Designing a nanobody against a Bacillales stress responsive protein

The surface this nanobody covers on its target, a stress responsive protein from Bacillales, is a largely helical patch bordered by a strand and some loop residues. Every structure here is a computer model of the two proteins together, and every outcome is a prediction rather than a measurement.

Target sequence: MNTSNIKHMVVFKLHGGKNNANAEQFLKISEEELTTIPGVEQFEVLRQVSAKADYDYGFSMVFANQAAYEAYNNHPVHTQYVAERWMKEVSSFQEIDFQIFE

Starting nanobody: QLQLVETGGGLVKPGGSLRLSCVVSGFKIENSVMAWVRQAPGKELEWVSSILPSEGLKYYEDSVKGRFTISTDNAKNTLYLQMSSLKPEDTAVYYCARYGSDTSEPGEFHWGQGTQVTVSS

Predicted starting complex, target first:
């Protein structure tokens, strides 16, 4: 990962929290659909291990630059995923974007 | 400033109809994924329907398919939910929700104050 790359992270809760019976399927389908989008690299599905945070899961991925991130964000697969899955299943979330500090 | 204002709720008998409106400012609905969500007393928020920008594809929660129709009027920057064949189970506060992916707003859900829909005999 170089200094122009953007690490796009999202931390989130599903409805019902950790008791959501469909969580594993939601995570699997999200990875399958989002990784089909050009420019998505190093996609990871994450589990919360901190007692200090109120979000149960996360996704992380890397984009080559700002233009690649914007293309992902506006991609038809992404917008369909948001409308069909994300807004239905996610009760709260926060997006966090980083670059290497050099 | 981003604002979403829901109106059109009220008291209606089972089998009746209502049209909810959501007037937005601070962004264009034609560029956003928009949704209706609802919260019944003592329940979590429940997704009702979504509409994609530009393409106008629409998605519905199973219990409202065939009864509710989501739509937009881009010239008025307004989102609608046409509800028909209303049931007591539809009683809730309804919220207009936006998922904004532009860089000017944080990647959180944005929603209004809500409008009360009560379906009772």
């Amino acid at each position: 990962m170089n200094t122009s790359n953007i690490k796009h992270m999202v931390v989130f809760k599903l409805h019902g929290g950790k008791n959501n019976a469909n969580a594993e399927q939601f995570l699997k389908i999200s990875e399958e659909e989002l990784t089909t989008i050009p420019g998505v690299e190093q996609f990871e599905v994450l589990r919360q291990v901190s007692a200090k945070a109120d979000y149960d899961y996360g996704f992380s991925m890397v984009f080559a630059n700002q233009a690649a991130y914007e293309a992902y964000n506006n991609h038809p697969v992404h917008t369909q995923y948001v409308a069909e899955r994300w807004m239905k299943e996610v009760s709260s979330f926060q997006e966090i974007d980083f670059q290497i500090f050099e | 400033q981003l604002q979403l204002v829901e109106t059109g709720g009220g008291l209606v008998k089972p089998g009746g109809s209502l049209r909810l409106s959501c007037v937005v400012s601070g962004f264009k609905i034609e560029n956003s994924v928009m949704a209706w969500v609802r919260q019944a007393p003592g329940k979590e928020l429940e997704w009702v329907s979504s509409i994609l920008p530009s393409e106008g594809l629409k998605y519905y929660e199973d219990s409202v398919k065939g009864r509710f129709t989501i739509s937009t009027d881009n010239a008025k920057n307004t989102l609608y939910l046409q509800m028909s064949s209303l049931k007591p189970e539809d009683t809730a506060v309804y919220y207009c929700a936006r998922y904004g992916s532009d860089t000017s707003e944080p990647g959180e859900f944005h929603w209004g104050q809500g409008t009360q829909v009560t379906v009772s005999s």

Residues are numbered sequentially along each chain, not by an antibody scheme. The binder's variable loops are CDR1, CDR2 and CDR3. Each mutant is made from, and compared with, the best design so far.

Problem: Binder Ser50, in CDR2, rests against target Ala83 and hydrogen bonds to its backbone. What does S50V do?

Solution: Predicted affinity decreases sharply, and serine stays. The mutant cannot be placed reliably on the target. Valine has no hydroxyl for the hydrogen bond, and its branch may crowd the helix.

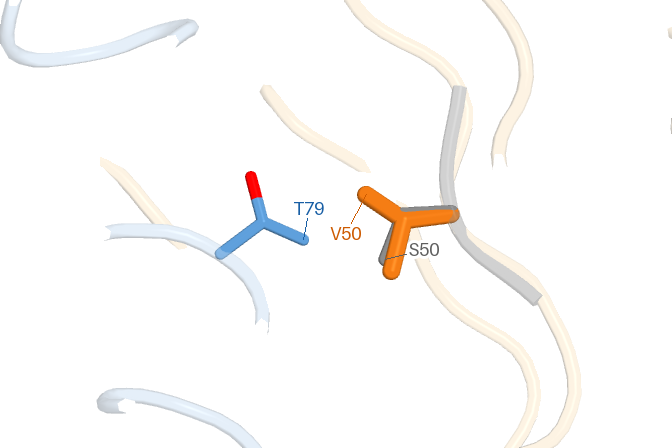
S50V near target Thr79, with the old binder overlaid on the new pose, the old side chain gray, the new one orange and the target blue. Each close-up shows one of several predicted models, with close polar atoms joined by dashes; the text counts only contacts that most of the models share.

Problem: Binder Gly107, in CDR3, only grazes Phe93 and Glu95 on the target's strand. How does G107S fare?

Solution: Predicted affinity is essentially unchanged, so glycine remains. Serine contacts target Phe93 and hydrogen bonds to Glu95, while binder Val33 trades target Thr79 for Met87. The new bond may merely repay the cost of shedding water.

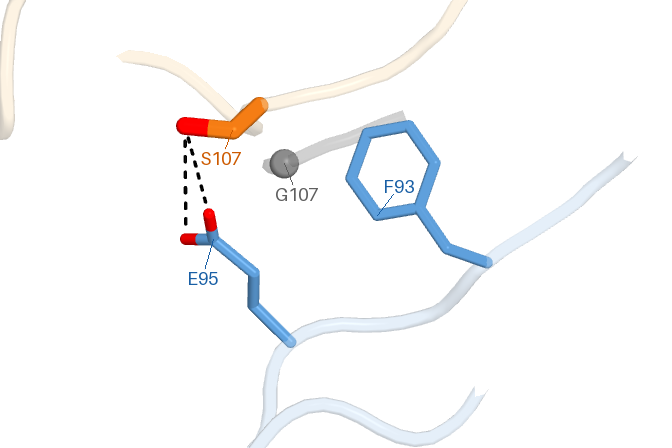
G107S beside target Phe93 and Glu95.

Problem: Binder Tyr59, in CDR2, lies against target Gln80, Ala83 and Glu84 and hydrogen bonds to Gln80. What follows from Y59W?

Solution: The mutation is computed to be neutral and is not kept. Tryptophan covers the same residues without the hydrogen bond. Binder Ser101 gains a bond to target Glu95, while binder Ala35 and Leu52 lose target Met87 and Ala83, respectively. Either aromatic side chain seems adequate here.

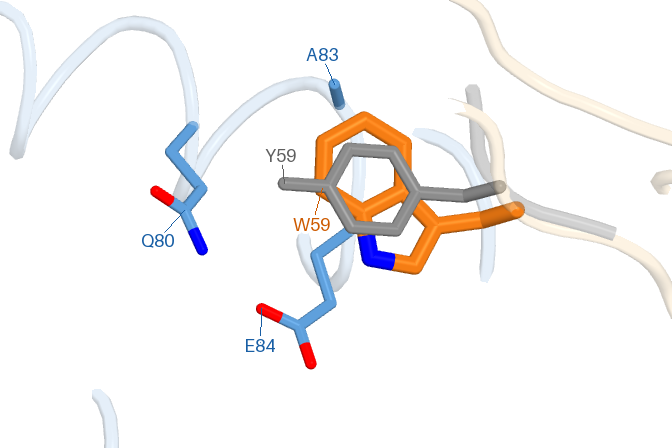
Y59W with target Gln80, Ala83 and Glu84.

Problem: S50F puts an aromatic ring where binder Ser50 meets the backbone of target Ala83. What happens?

Solution: This is computed to be strongly unfavorable and is dropped. No dependable bound arrangement emerges. The ring probably needs more room than exists, and it cannot replace serine's hydrogen bond.

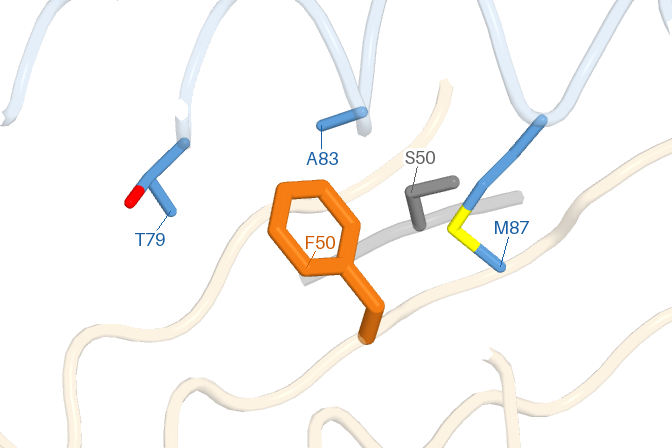
S50F with target Thr79, Ala83 and Met87.

Problem: S50L offers target Ala83 a flexible aliphatic side chain in place of binder Ser50. How does it compare?

Solution: There is a large decrease in predicted affinity, and serine is retained. The binder's placement is again uncertain. Valine, phenylalanine and leucine all add bulk and remove the hydroxyl, so either change could be responsible.

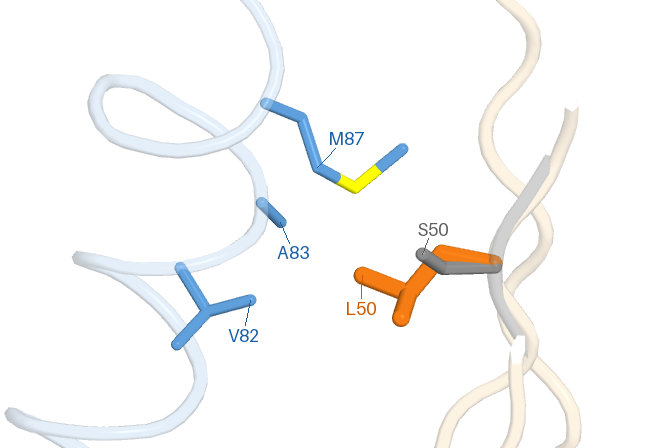
S50L with target Val82, Ala83 and Met87, the old binder overlaid on the new pose.

Problem: Binder Tyr99, in CDR3, nestles against target Val82, Trp86, Met87 and Phe93 and hydrogen bonds to Glu95. What is the effect of Y99R?

Solution: Predicted affinity decreases greatly, so tyrosine stays. The model yields no trustworthy complex. Arginine could in principle pair with target Glu95, but its charge probably suits the hydrophobic surroundings poorly.

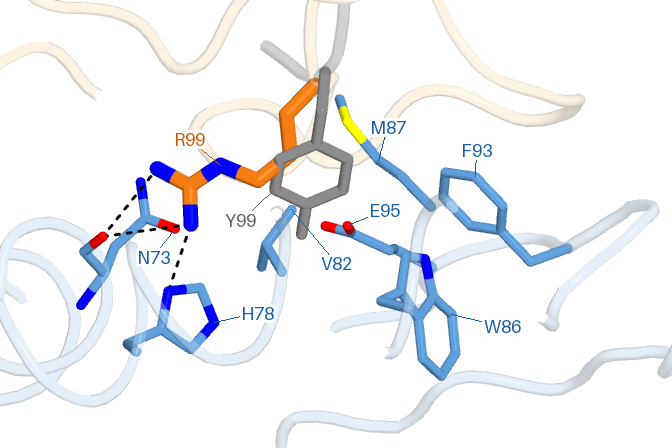
Y99R among target residues including Val82, Trp86, Met87, Phe93 and Glu95.

Problem: Binder Leu52, in CDR2, touches target Gln80 and Ala83. What does shortening it with L52V do?

Solution: Predicted affinity increases, and this becomes the best design so far. Valine contacts target Thr79 instead, while binder Val33 reaches target Met87 and binder Leu57 reaches target Gln80. A shorter side chain may let its neighbors settle against the helix.

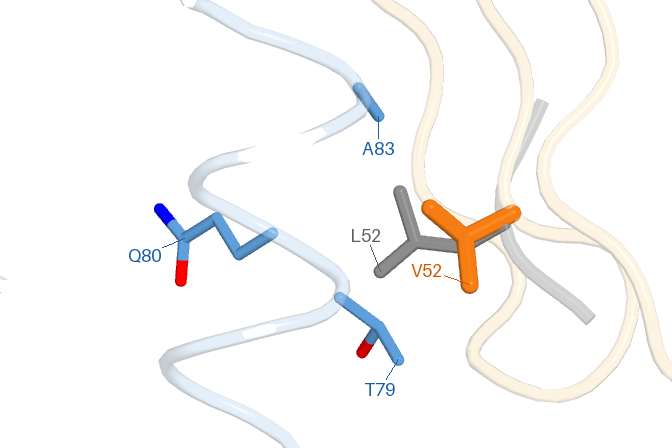
L52V with target Thr79, Gln80 and Ala83.

Problem: Binder Ser101, in CDR3, hydrogen bonds through its backbone to target Asn73. How does S101L fare?

Solution: The mutation is computed to be strongly favorable and is carried forward. Leucine keeps the backbone bond and leans on target Thr79, and binder Thr103 gains contact with target Asn73 and a hydrogen bond to Gln66. Binder Val33 loses target Thr79, and binder Leu45 its backbone bond to target His15. Added nonpolar burial and a better seated CDR3 likely outweigh these losses.

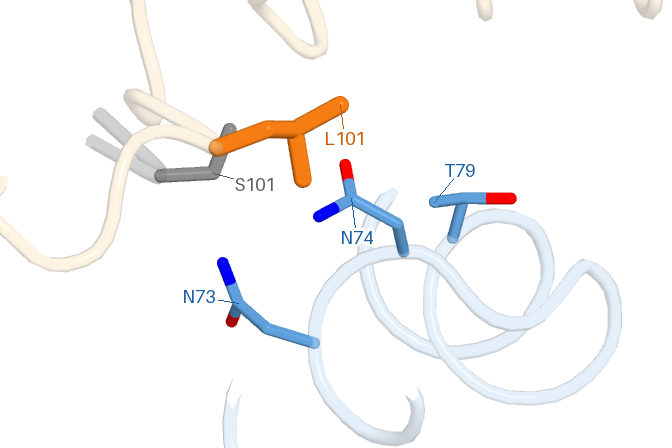
S101L with target Asn73, Asn74 and Thr79.

Problem: Binder Thr103, in CDR3, hydrogen bonds to target Gln66 and touches Tyr69, Glu70 and Asn73. What comes of T103Q?

Solution: Predicted affinity hardly moves, and threonine remains. Glutamine hydrogen bonds to target Gln66 and Tyr69 but rests only against Tyr69, apparently an even trade of packing for polar bonding.

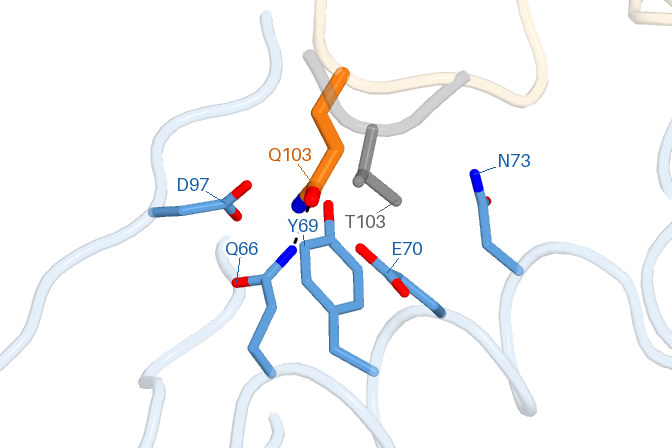
T103Q with target Gln66, Tyr69, Glu70, Asn73 and Asp97.

Problem: Binder Gly107 now shares a backbone-to-backbone hydrogen bond with target Glu95. What does G107P do?

Solution: Predicted affinity decreases steeply, and the mutant is set aside. Proline touches target Glu95, but the backbone bond disappears, as do the contacts of binder Leu57 with target Gln80 and binder Tyr99 with target His78. Proline lacks an amide hydrogen, and its ring probably distorts the loop.

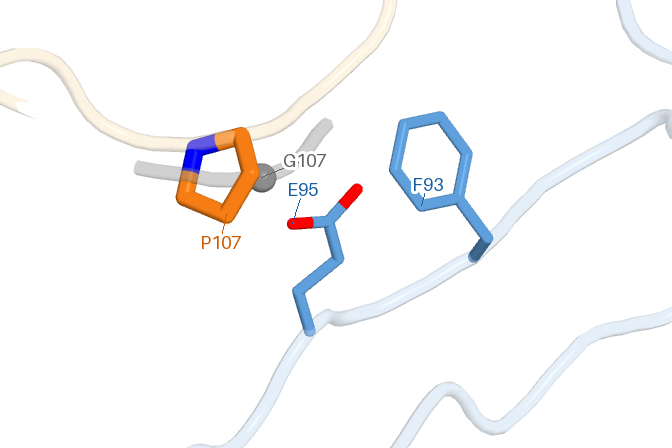
G107P beside target Phe93 and Glu95.

Problem: Binder Leu57, in CDR2, lies against target Gln80. Does the isomer swap L57I matter?

Solution: It is computed to be favorable and joins the best design so far. Isoleucine keeps that contact, and binder Glu55 gains a hydrogen bond to target Gln80, though binder Tyr99 loses target His78. Branching nearer the backbone may steady CDR2.

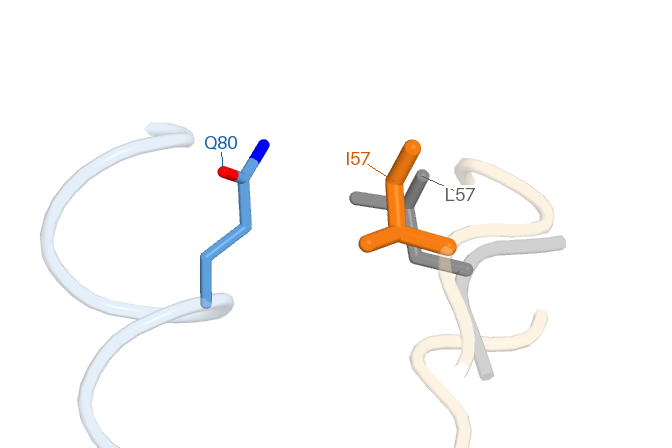
L57I next to target Gln80.

Problem: In the current model, binder Gly107 just brushes target Phe93, Gln94 and Glu95. What results from G107V?

Solution: A large decrease in predicted affinity leaves glycine in place. Valine contacts target Phe93 and Glu95, while binder Thr103 loses target Glu70, which hardly explains so large an effect. Since serine is tolerated and proline is not, the loop may need a small residue with an accommodating backbone.

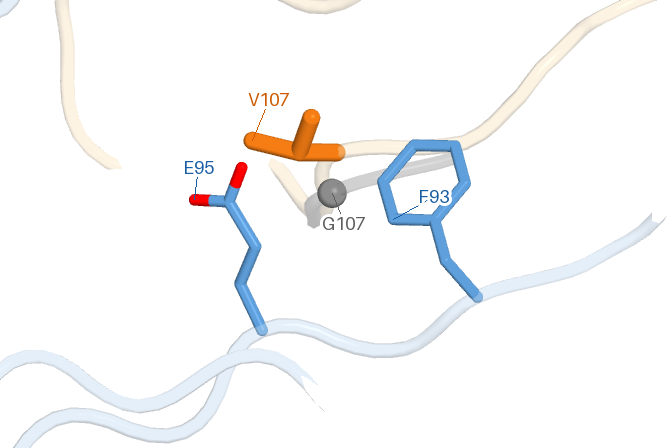
G107V beside target Phe93 and Glu95.

Problem: Binder Gly100, in CDR3, makes no lasting contact with the target. What does G100S change?

Solution: Predicted affinity increases, and the mutation is kept. Serine also stays clear of the target, but binder Tyr99 regains target His78 and binder Gly107 regains its backbone bond with target Glu95. Binder Val33 and Thr103 lose target Met87 and Glu70, respectively. The benefit is presumably indirect, perhaps from a less floppy loop.

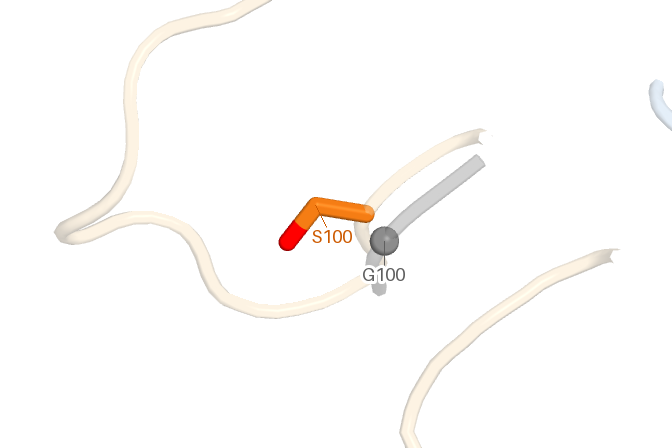
G100S, with no target residue near enough to draw.

Problem: Binder Tyr99 now touches target His78, Val82, Trp86, Met87 and Phe93 and hydrogen bonds to Glu95. How does Y99W compare?

Solution: It is computed to be unfavorable, so tyrosine remains. Tryptophan loses target Trp86 and the Glu95 bond. Binder Thr103 also loses its bond to target Gln66, although binder Val33 recovers target Met87. Taken with arginine, this suggests a site suited to tyrosine's ring size and hydroxyl together.

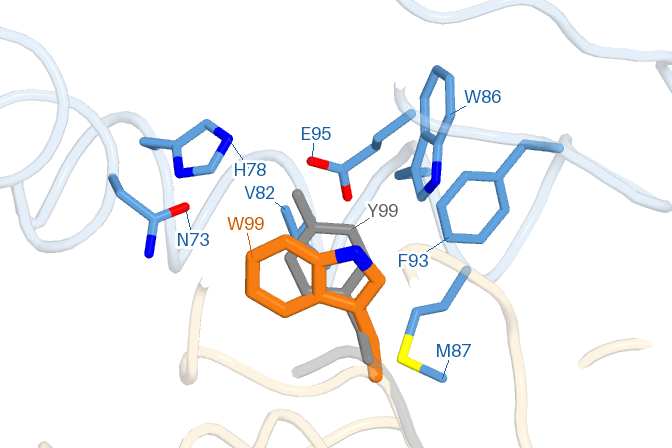
Y99W among target residues including His78, Val82, Trp86, Met87, Phe93 and Glu95.

Problem: Binder Lys28, in CDR1, has no consistent partner on the target. What is the effect of K28I?

Solution: Predicted affinity stays about level, and lysine is retained. Isoleucine finds no partner either, so this position probably contributes little to the interface.

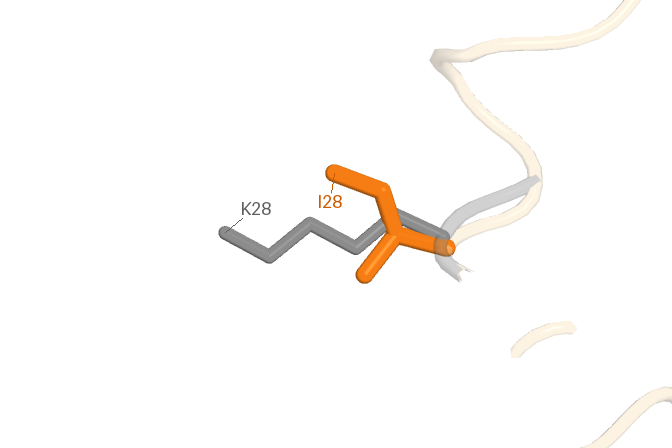
K28I, with no target residue near enough to draw.

Problem: Binder Leu101 rests on target Thr79 and bonds through its backbone to target Asn73. What does L101N do?

Solution: Predicted affinity decreases, and leucine stays. Asparagine preserves the backbone bond but loses target Thr79. Both serine and asparagine fall short of leucine, which points to nonpolar contact as its likely advantage.

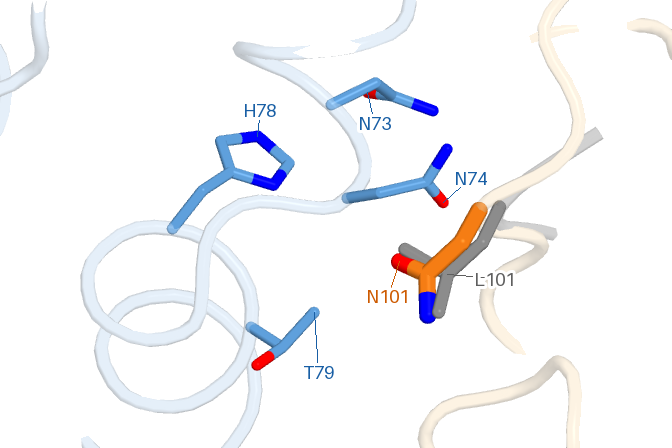
L101N with target Asn73, Asn74, His78 and Thr79.

The best design overall is L52V/L57I/G100S/S101L. Its predicted affinity is far above that of the start, and its interface is modeled with confidence.

Final nanobody: QLQLVETGGGLVKPGGSLRLSCVVSGFKIENSVMAWVRQAPGKELEWVSSIVPSEGIKYYEDSVKGRFTISTDNAKNTLYLQMSSLKPEDTAVYYCARYSLDTSEPGEFHWGQGTQVTVSS

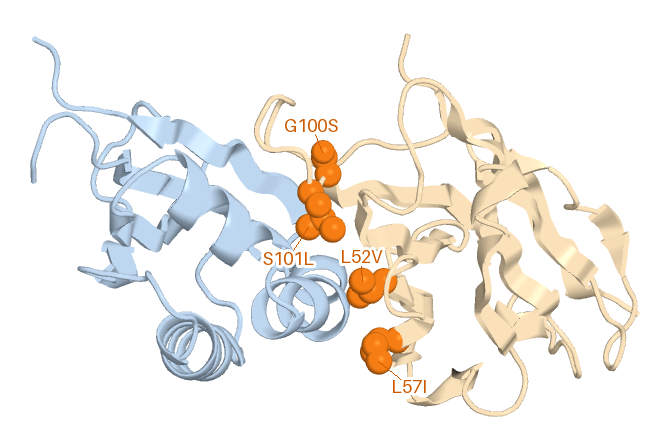
The whole final complex, with the target pale blue, the binder pale orange and the side chains that differ from the start as orange spheres.

The predictions favor a binder that covers the hydrophobic patch of target Val82, Trp86, Met87 and Phe93 with aromatic residues. Binder Tyr99 does this while bonding to target Glu95, supported by binder Phe109 and Trp47, which are not varied here. Along the helix, the models prefer a small hydroxyl-bearing residue at binder position 50 against target Ala83, binder Val52 and Leu101 against target Thr79, and binder Ile57 against target Gln80. Within CDR3, they favor serine over glycine at 100, and glycine or serine at 107. Binder position 59 accepts tyrosine or tryptophan, and 103 accepts threonine or glutamine.

What the predictions advise against in the binder is a larger nonpolar side chain at 50, arginine or tryptophan at 99, a small polar residue at 101, and proline or valine at 107.